Mutating a nanobody against a Prevotellaceae lipocalin-like protein

The target is a lipocalin-like protein from Prevotellaceae, possibly a single domain of it: MNTKNILFIILSAFLPFFASAQTNKPFQGTIYNAEYQVYIQMDFYEKDIEVPEQEIFGSLPGYLGAQRDTRKWLITDISLTKPTSAHLSIINDYGSEDLTATLTQNDDGTYTFTQQEGSTIKIVVDRKWVKLPKKLIFVMKTIP

The starting binder is a nanobody of 112 residues: EVQLVESGGGLVQAGGSLRLSCVASGITIGGHGMAWYRQPPGNERDWVATIIGGFISYADSVKGRFTVSRDNAKNTLYLQMNSLEPEDTATYYCWDKRSSIWGQGTLVTVSS

Predicted starting complex, target first:
């Protein structure tokens, strides 16, 4: 279960500028939106993300999940339109709804997720369906 | 009631081929997730392949040798297995995510 430990290994920050070699892979890691408590776990390069406890989905570019909802929205295909922008194909883990979206890393390091054609992503909060807004801002999850 | 019935298993020599079928009743396949699993003798069930909507995924051990397809008119999911190896010996199950129902399984034995 806890195989996805998001605990960053804190080493010396002696060389922060070229230690940002990870920043040339903006679509590798976990990004988080606090307002809706949703996250995206992704690696658009290795495409080796597995949904926890649901191995039947195999290896994916990523998925969107919620902290209080076990349902997942699968990122099944991606296309990098720029080094900092990707077009996504998404289907819910039930298979009943799909959509396209874009994900762009902004100059300030935040991410803009924009739903495009198809269904609207929704999550369950306190037994109620809540639709995510068309455009939602995510931030890279960091160690406190 | 949802039922899944697998068939097409049997004894085959290494290098051979088999096609498994999983006929669903009580639910219309398509649009939602279904999967093939296998349970080798004395081992746990291992995931083999998934189809969900238009997306298909395979376990690394079967990529390039196994192919999932479906026939919505017959409400049937297929697993075409080529280039079979003795390590593919197992009872094969189909599984439906919507109902969480398993089939009864069909035995595949690959002799060397």
């Amino acid at each position: 279960m806890n195989t996805k430990n998001i605990l960053f290994i804190i080493l010396s920050a002696f060389l922060p500028f070229f230690a940002s070699a990870q920043t040339n892979k903006p679509f590798q890691g976990t990004i988080y939106n606090a307002e809706y408590q949703v996250y995206i776990q992704m690696d658009f390069y290795e495409k080796d993300i597995e949904v926890p406890e649901q191995e039947i989905f195999g290896s994916l570019p990523g998925y969107l999940g919620a902290q209080r909802d076990t349902r997942k929205w699968l990122i099944t295909d991606i296309s990098l339109t720029k080094p900092t922008s990707a077009h996504l194909s998404i289907i819910n883990d039930y298979g009943s709804e799909d959509l396209t979206a874009t994900l762009t890393q902004n100059d300030d390091g935040t991410y803009t997720f924009t739903q495009q054609e198809g269904s609207t992503i929704k999550i369950v909060v306190d037994r109620k369906w809540v639709k995510l807004p068309k455009k939602l801002i995510f931030v890279m999850k960091t160690i406190p | 009631e949802v039922q899944l019935v697998e068939s097409g298993g049997g004894l085959v020599q290494a290098g051979g081929s088999l096609r498994l079928s999983c006929v669903a009743s009580g639910i219309t396949i398509g649009g939602h997730g279904m999967a093939w699993y296998r349970q080798p003798p004395g081992n746990e069930r291992d995931w083999v392949a998934t189809i969900i909507g238009g997306f298909i995924s395979y376990a690394d051990s079967v990529k390039g040798r196994f192919t999932v397809s479906r026939d919505n008119a017959k409400n049937t999911l297929y697993l075409q297995m080529n280039s079979l190896e003795p390590e593919d010996t197992a009872t094969y199950y189909c599984w439906d995510k919507r109902s969480s129902i398993w089939g009864q399984g069909t035995l595949v034995t690959v002799s060397s």

The target site includes a short helical segment (E55, I56, F57), its flanking loop residues (Q54, G58, S59, L60), strand residues L74, T76 and I91, and a further loop (D93, Y94, G95). Numbering runs sequentially along each chain, without an antibody scheme. All structures and binding outcomes here are computed, and none has been measured. Mutations are always in the binder, and each variant is built on and compared with the running best. At first that is the starting design, which the model cannot place reliably on the target.

F55→L exchanges an aromatic ring in CDR2 for a smaller, branched side chain, at a position whose contacts are not yet known. The predicted call is unfavorable. The variant has no dependable placement either, so contacts cannot explain the difference, and F55 stays.

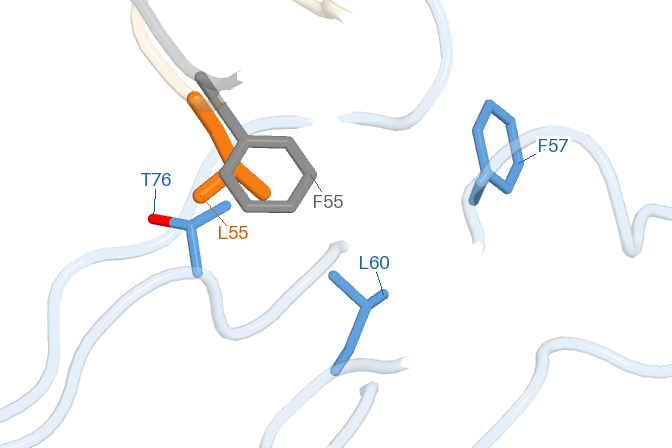
F55→L beside target F57, L60 and T76, with the old side chain gray, the new one orange and target residues blue. Here and below, any dashes link polar atoms that lie close in one sampled model; some don't hold up in repeat predictions, and the text doesn't count them.

T50→I replaces a small hydroxyl-bearing CDR2 residue, also without known contacts, with a pure hydrocarbon. With this mutation, the binder is expected to bind less strongly. Its position remains uncertain, so blaming the lost hydroxyl or the added bulk is only a guess. T50 is retained.

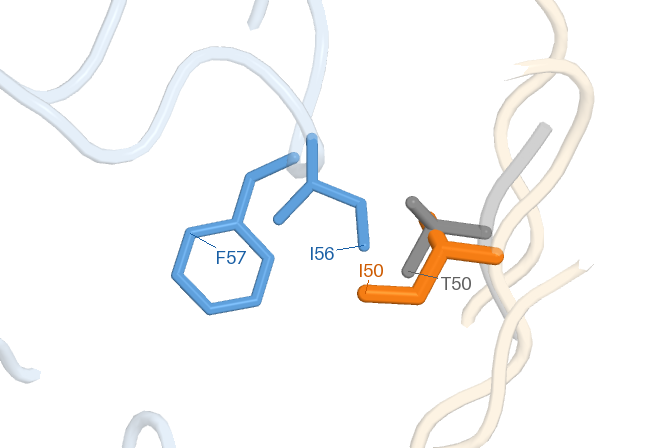
T50→I beside target I56 and F57.

R98→G removes a long, positively charged side chain from CDR3, again with no established partner. Predicted binding improves. The binder now settles into a credible pose, with G98 just grazing target Y94. Since glycine adds almost no contact, the arginine may have been obstructing the approach. This variant becomes the running best.

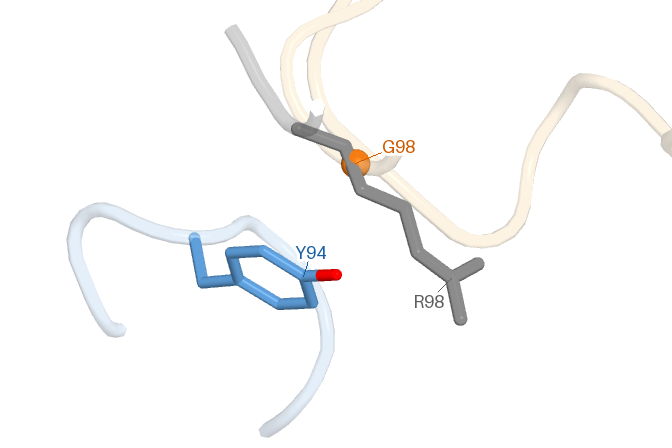
R98→G beside target Y94.

I52→F + G98→R enlarges a CDR2 residue that rests against target D93, Y94 and G95, and restores the arginine near Y94. In the model, the pair hurts binding badly, and the pose is no longer trustworthy. The arginine could suffice to explain this, given the previous variant, so the phenylalanine cannot be judged separately. Neither is kept.

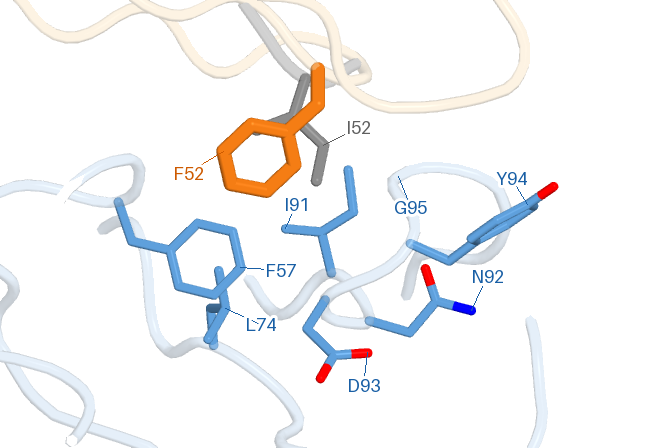
I52→F among target F57, L74, I91 and N92 to G95.

S57→N changes a CDR2 serine that hydrogen-bonds to the backbone of target F57. Introduced into the running best, it tightens predicted binding. The asparagine keeps that bond and adds one to the backbone of target S59. Its longer amide, which can both donate and accept, probably bridges backbone groups that serine cannot span. N57 is carried forward.

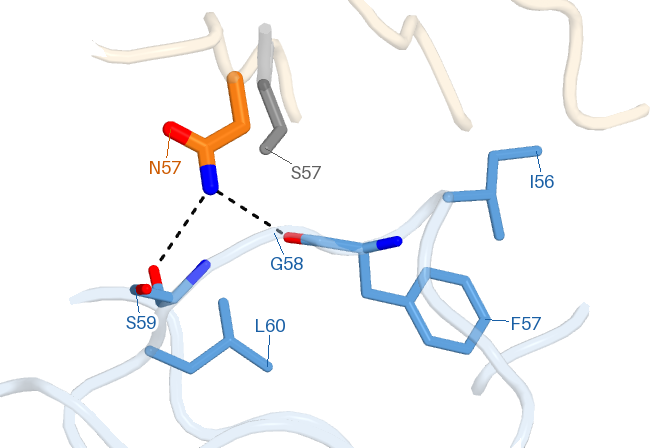
S57→N beside the target segment from I56 to L60.

G31→R puts a long, charged side chain on a CDR1 glycine that brushes target Y94 and G95. The computed verdict is unfavorable, and the variant has no reliable pose. There may be little room here, or the loop may need glycine's flexibility. G31 stays.

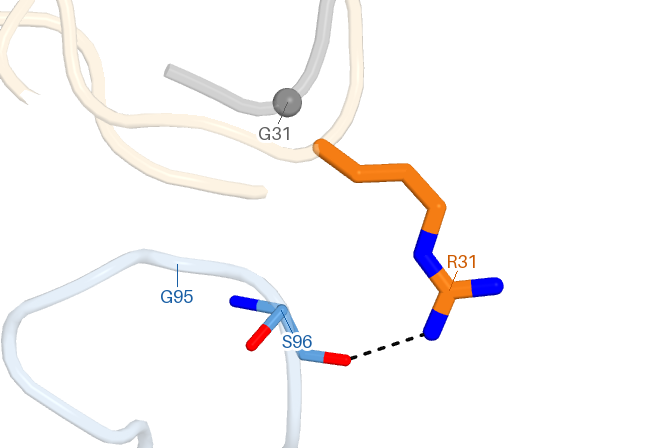
G31→R beside target G95 and S96.

T50→Y alters a threonine now seen to lie against target I56 and hydrogen-bond to its backbone. So mutated, the binder is predicted to bind far less strongly, and no convincing complex forms. Tyrosine has a hydroxyl too, but at the far end of a large ring. Together with the isoleucine result, this suggests a tight space suited to a short polar side chain. The mutation is dropped.

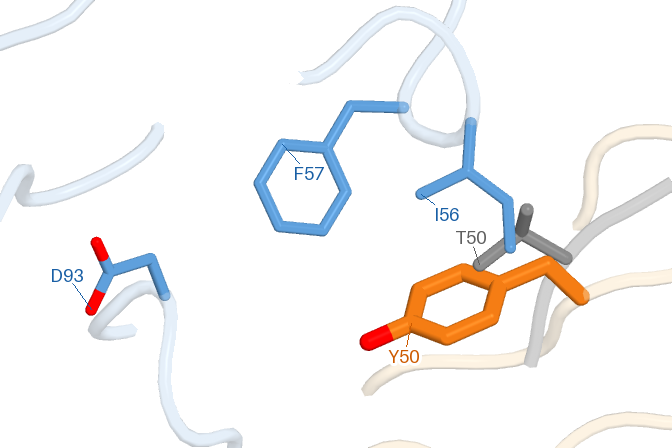
T50→Y near target I56, F57 and D93.

K97→F swaps a CDR3 lysine that hydrogen-bonds to target Q54 for an aromatic ring. Modelled binding deteriorates. The ring does pack against target I56 and F57, and binder G33 gains a backbone-to-backbone bond with target Y94. However, the Q54 bond goes, as do the contacts of binder W47 with target G58, binder T50 with target I56, and binder N57 with the target S59 backbone. The new packing seems to shift the binder at too high a price, so K97 remains.

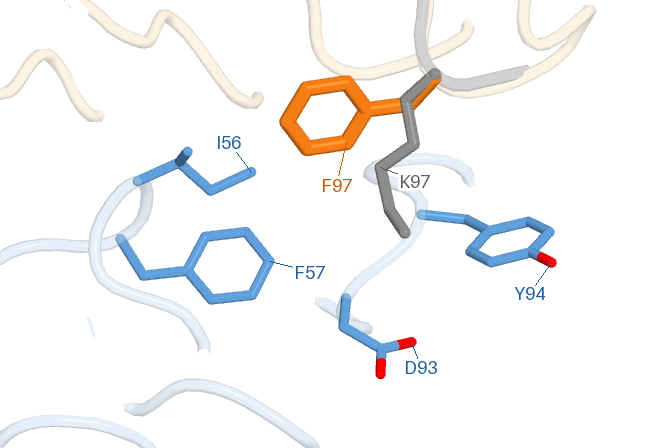
K97→F near target I56, F57, D93 and Y94, with the old binder superimposed on the new pose.

G31→E + G33→D adds two negative charges to CDR1, where both glycines lightly touch target Y94 and G31 also skims target G95. The pair is predicted to hurt binding severely, leaving the placement unresolved. Repulsion from target D93 is plausible, as is crowding at position 31, where the oppositely charged arginine also fared poorly. The effects cannot be separated, and both mutations are discarded.

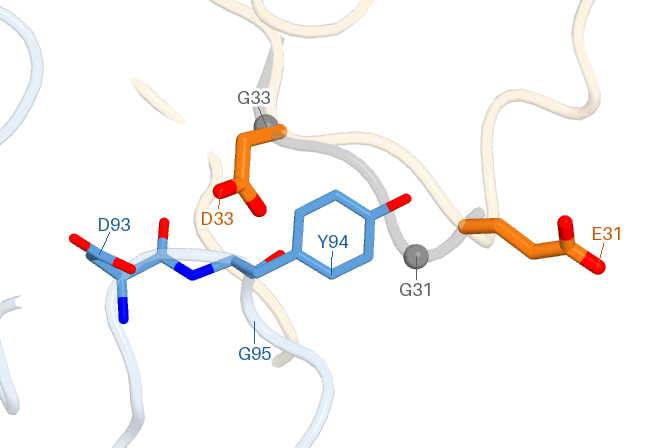
G31→E + G33→D beside target D93, Y94 and G95, with the variant superimposed on the earlier design's pose.

I52→G strips away the side chain that lies against target D93, Y94 and G95. On its own, this mutation greatly loosens predicted binding, and the model loses its hold on the pose. The isoleucine likely supplies needed nonpolar packing, and glycine may also make CDR2 floppier. I52 is kept.

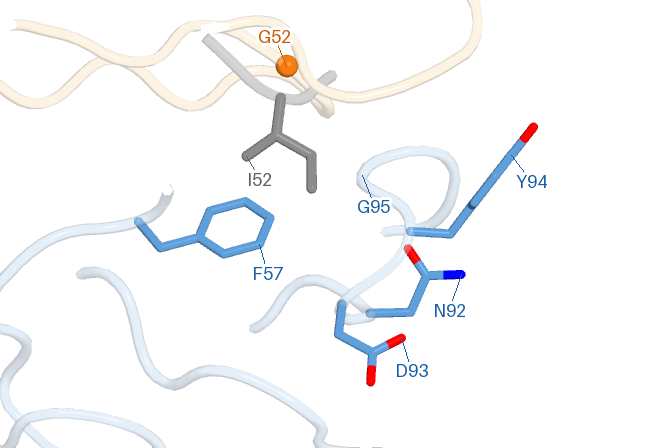
I52→G beside target F57 and N92 to G95.

F55→W enlarges the CDR2 ring, which in the running best contacts target L60 and T76. The predicted call is favorable. Tryptophan keeps both partners and also reaches target F57 and I91, while binder I52 moves from the target's D93 to G95 loop onto target F57. A broader ring probably covers this mostly nonpolar patch better, which also fits the earlier leucine result. W55 joins the running best.

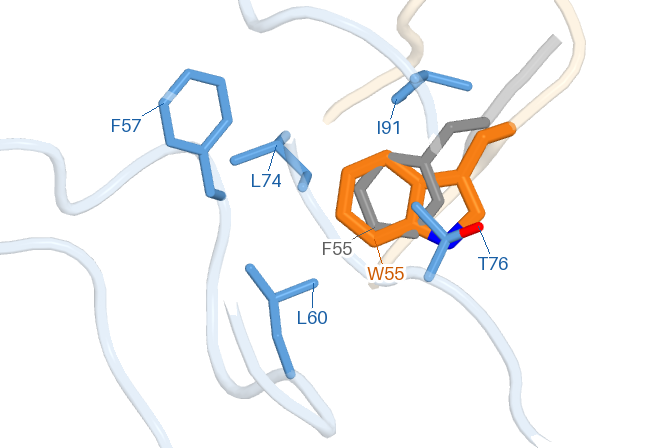
F55→W among target F57, L60, L74, T76 and I91.

G33→N + T50→S gives an amide to the CDR1 glycine that grazes target Y94, and trims a methyl from the threonine that touches and hydrogen-bonds to target I56. With both, the binder is expected to bind far more strongly. N33 hydrogen-bonds to the backbone of target D93, and S50 preserves both interactions with I56. Elsewhere, binder I52 gains contact with target I56 and binder K97 recovers its bond to target Q54, though binder W55 leaves target F57. A neutral amide may anchor CDR1 while the smaller serine allows closer seating, but neither mutation can be credited alone. Both are carried forward.

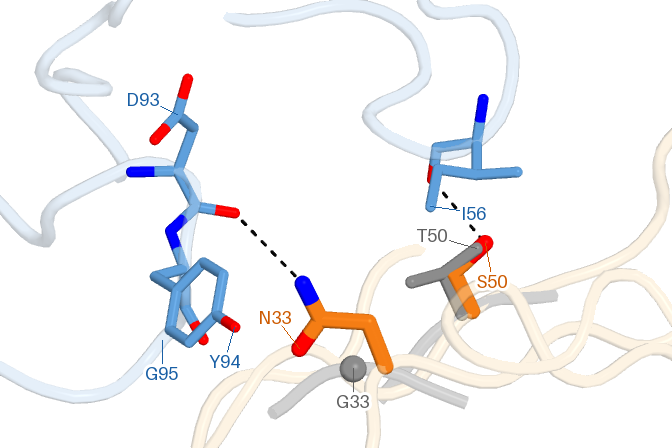
G33→N + T50→S beside target I56, D93, Y94 and G95.

W55→L shrinks the residue that covers target L60, T76 and I91. Predicted binding deteriorates sharply. Leucine reaches only T76, binder I52 loses target I91, and binder K97 loses its bond to target Q54. Binder N33 picks up contacts with target N92 and Y94, but these apparently do not compensate. Leucine has now fallen short of both aromatic residues, which suggests that this patch needs a wide ring. W55 stays.

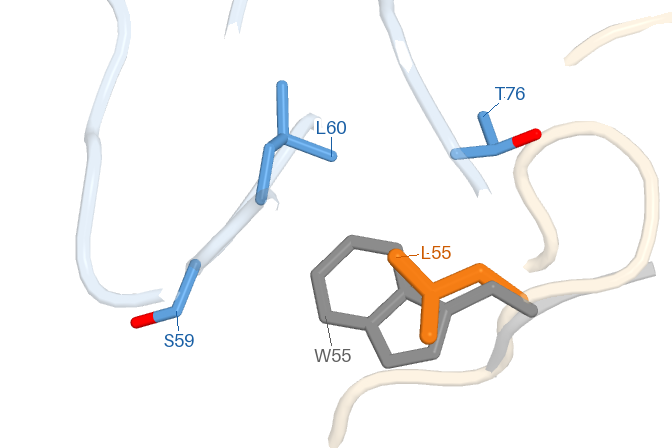
W55→L near target S59, L60 and T76, with the old binder superimposed on the new pose.

I52→E places a carboxylate where the isoleucine now nestles among target I56, F57 and I91. The mutation hurts computed binding greatly, and no reliable pose survives. Burying a charge among nonpolar side chains would cost it its water without offering a partner. As with glycine, the likely lesson is that this spot needs hydrophobic filling, and I52 remains.

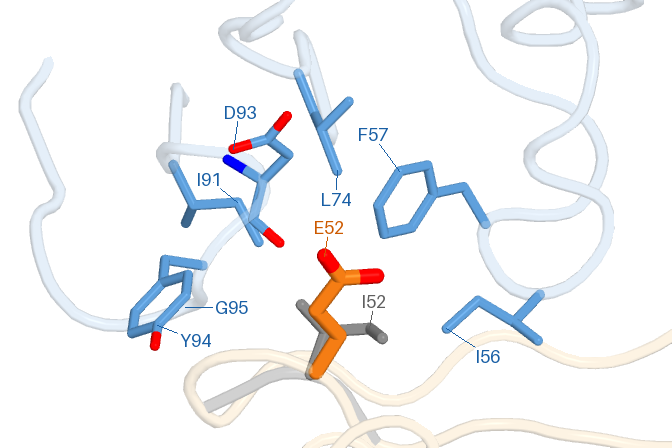
I52→E among target I56, F57, L74, I91 and D93 to G95, with the variant superimposed on the earlier design's pose.

S50→P + K97→L replaces two residues that touch target I56, the serine hydrogen-bonding to its backbone and the lysine to target Q54. Built into the running best, the pair loosens predicted binding considerably. Both hydrogen bonds vanish. P50 rests against target I56 and F57, which L97 only skims. Binder W47 slides from target E55 and I56 toward S59, and binder I52 loses target I56. The polar anchors probably held the binder in register, although the blame cannot be divided. Neither mutation is kept.

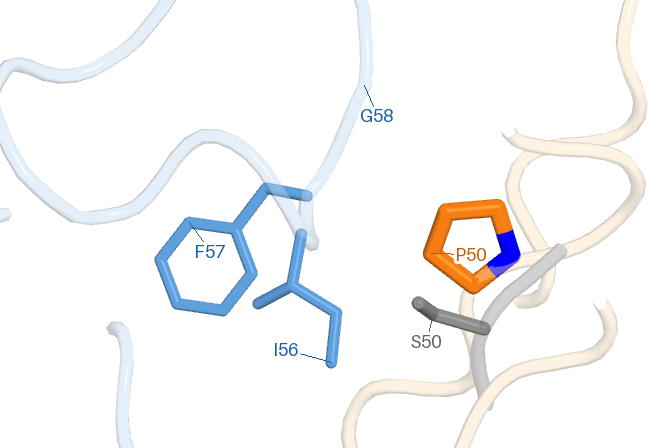
S50→P beside target I56, F57 and G58.

The best design overall carries G33→N + T50→S + F55→W + S57→N + R98→G. It is predicted to bind far better than the start, with a confidently modelled interface: EVQLVESGGGLVQAGGSLRLSCVASGITIGGHNMAWYRQPPGNERDWVASIIGGWINYADSVKGRFTVSRDNAKNTLYLQMNSLEPEDTATYYCWDKGSSIWGQGTLVTVSS

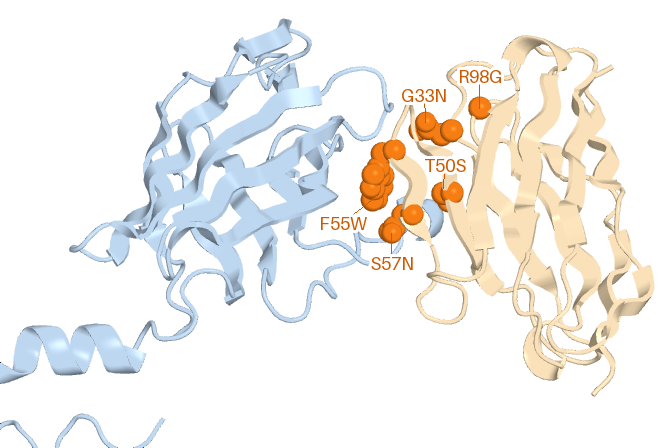
The whole final complex, with the target pale blue, the binder pale orange and side chains that differ from the start as orange spheres.

For this target, the predictions favor a binder that encloses target I56 in nonpolar surface, supplied here by binder A35, W47, I52 and W95, with S50 and K97 alongside. They favor a branched hydrophobic residue at binder position 52 against target I56, F57 and I91, and a large aromatic at position 55, with tryptophan the best tried, over target L60, T76 and I91.

Around that core, they favor well-placed hydrogen bonds. A small hydroxyl at binder position 50 meets the target I56 backbone, asparagine at 57 meets the target F57 and S59 backbone, and asparagine at 33 meets the target D93 backbone, though S50 and N33 were only tested together. Binder K97 bonds to target Q54, and framework Y37, never varied, bonds to target E55.

The predictions argue against arginine at binder positions 31 and 98, where glycine does better, and against paired acids at 31 and 33. They also disfavor bulk at 50, a cavity or negative charge at 52, leucine at 55, and giving up the polar anchor at 97 for extra hydrophobic contact.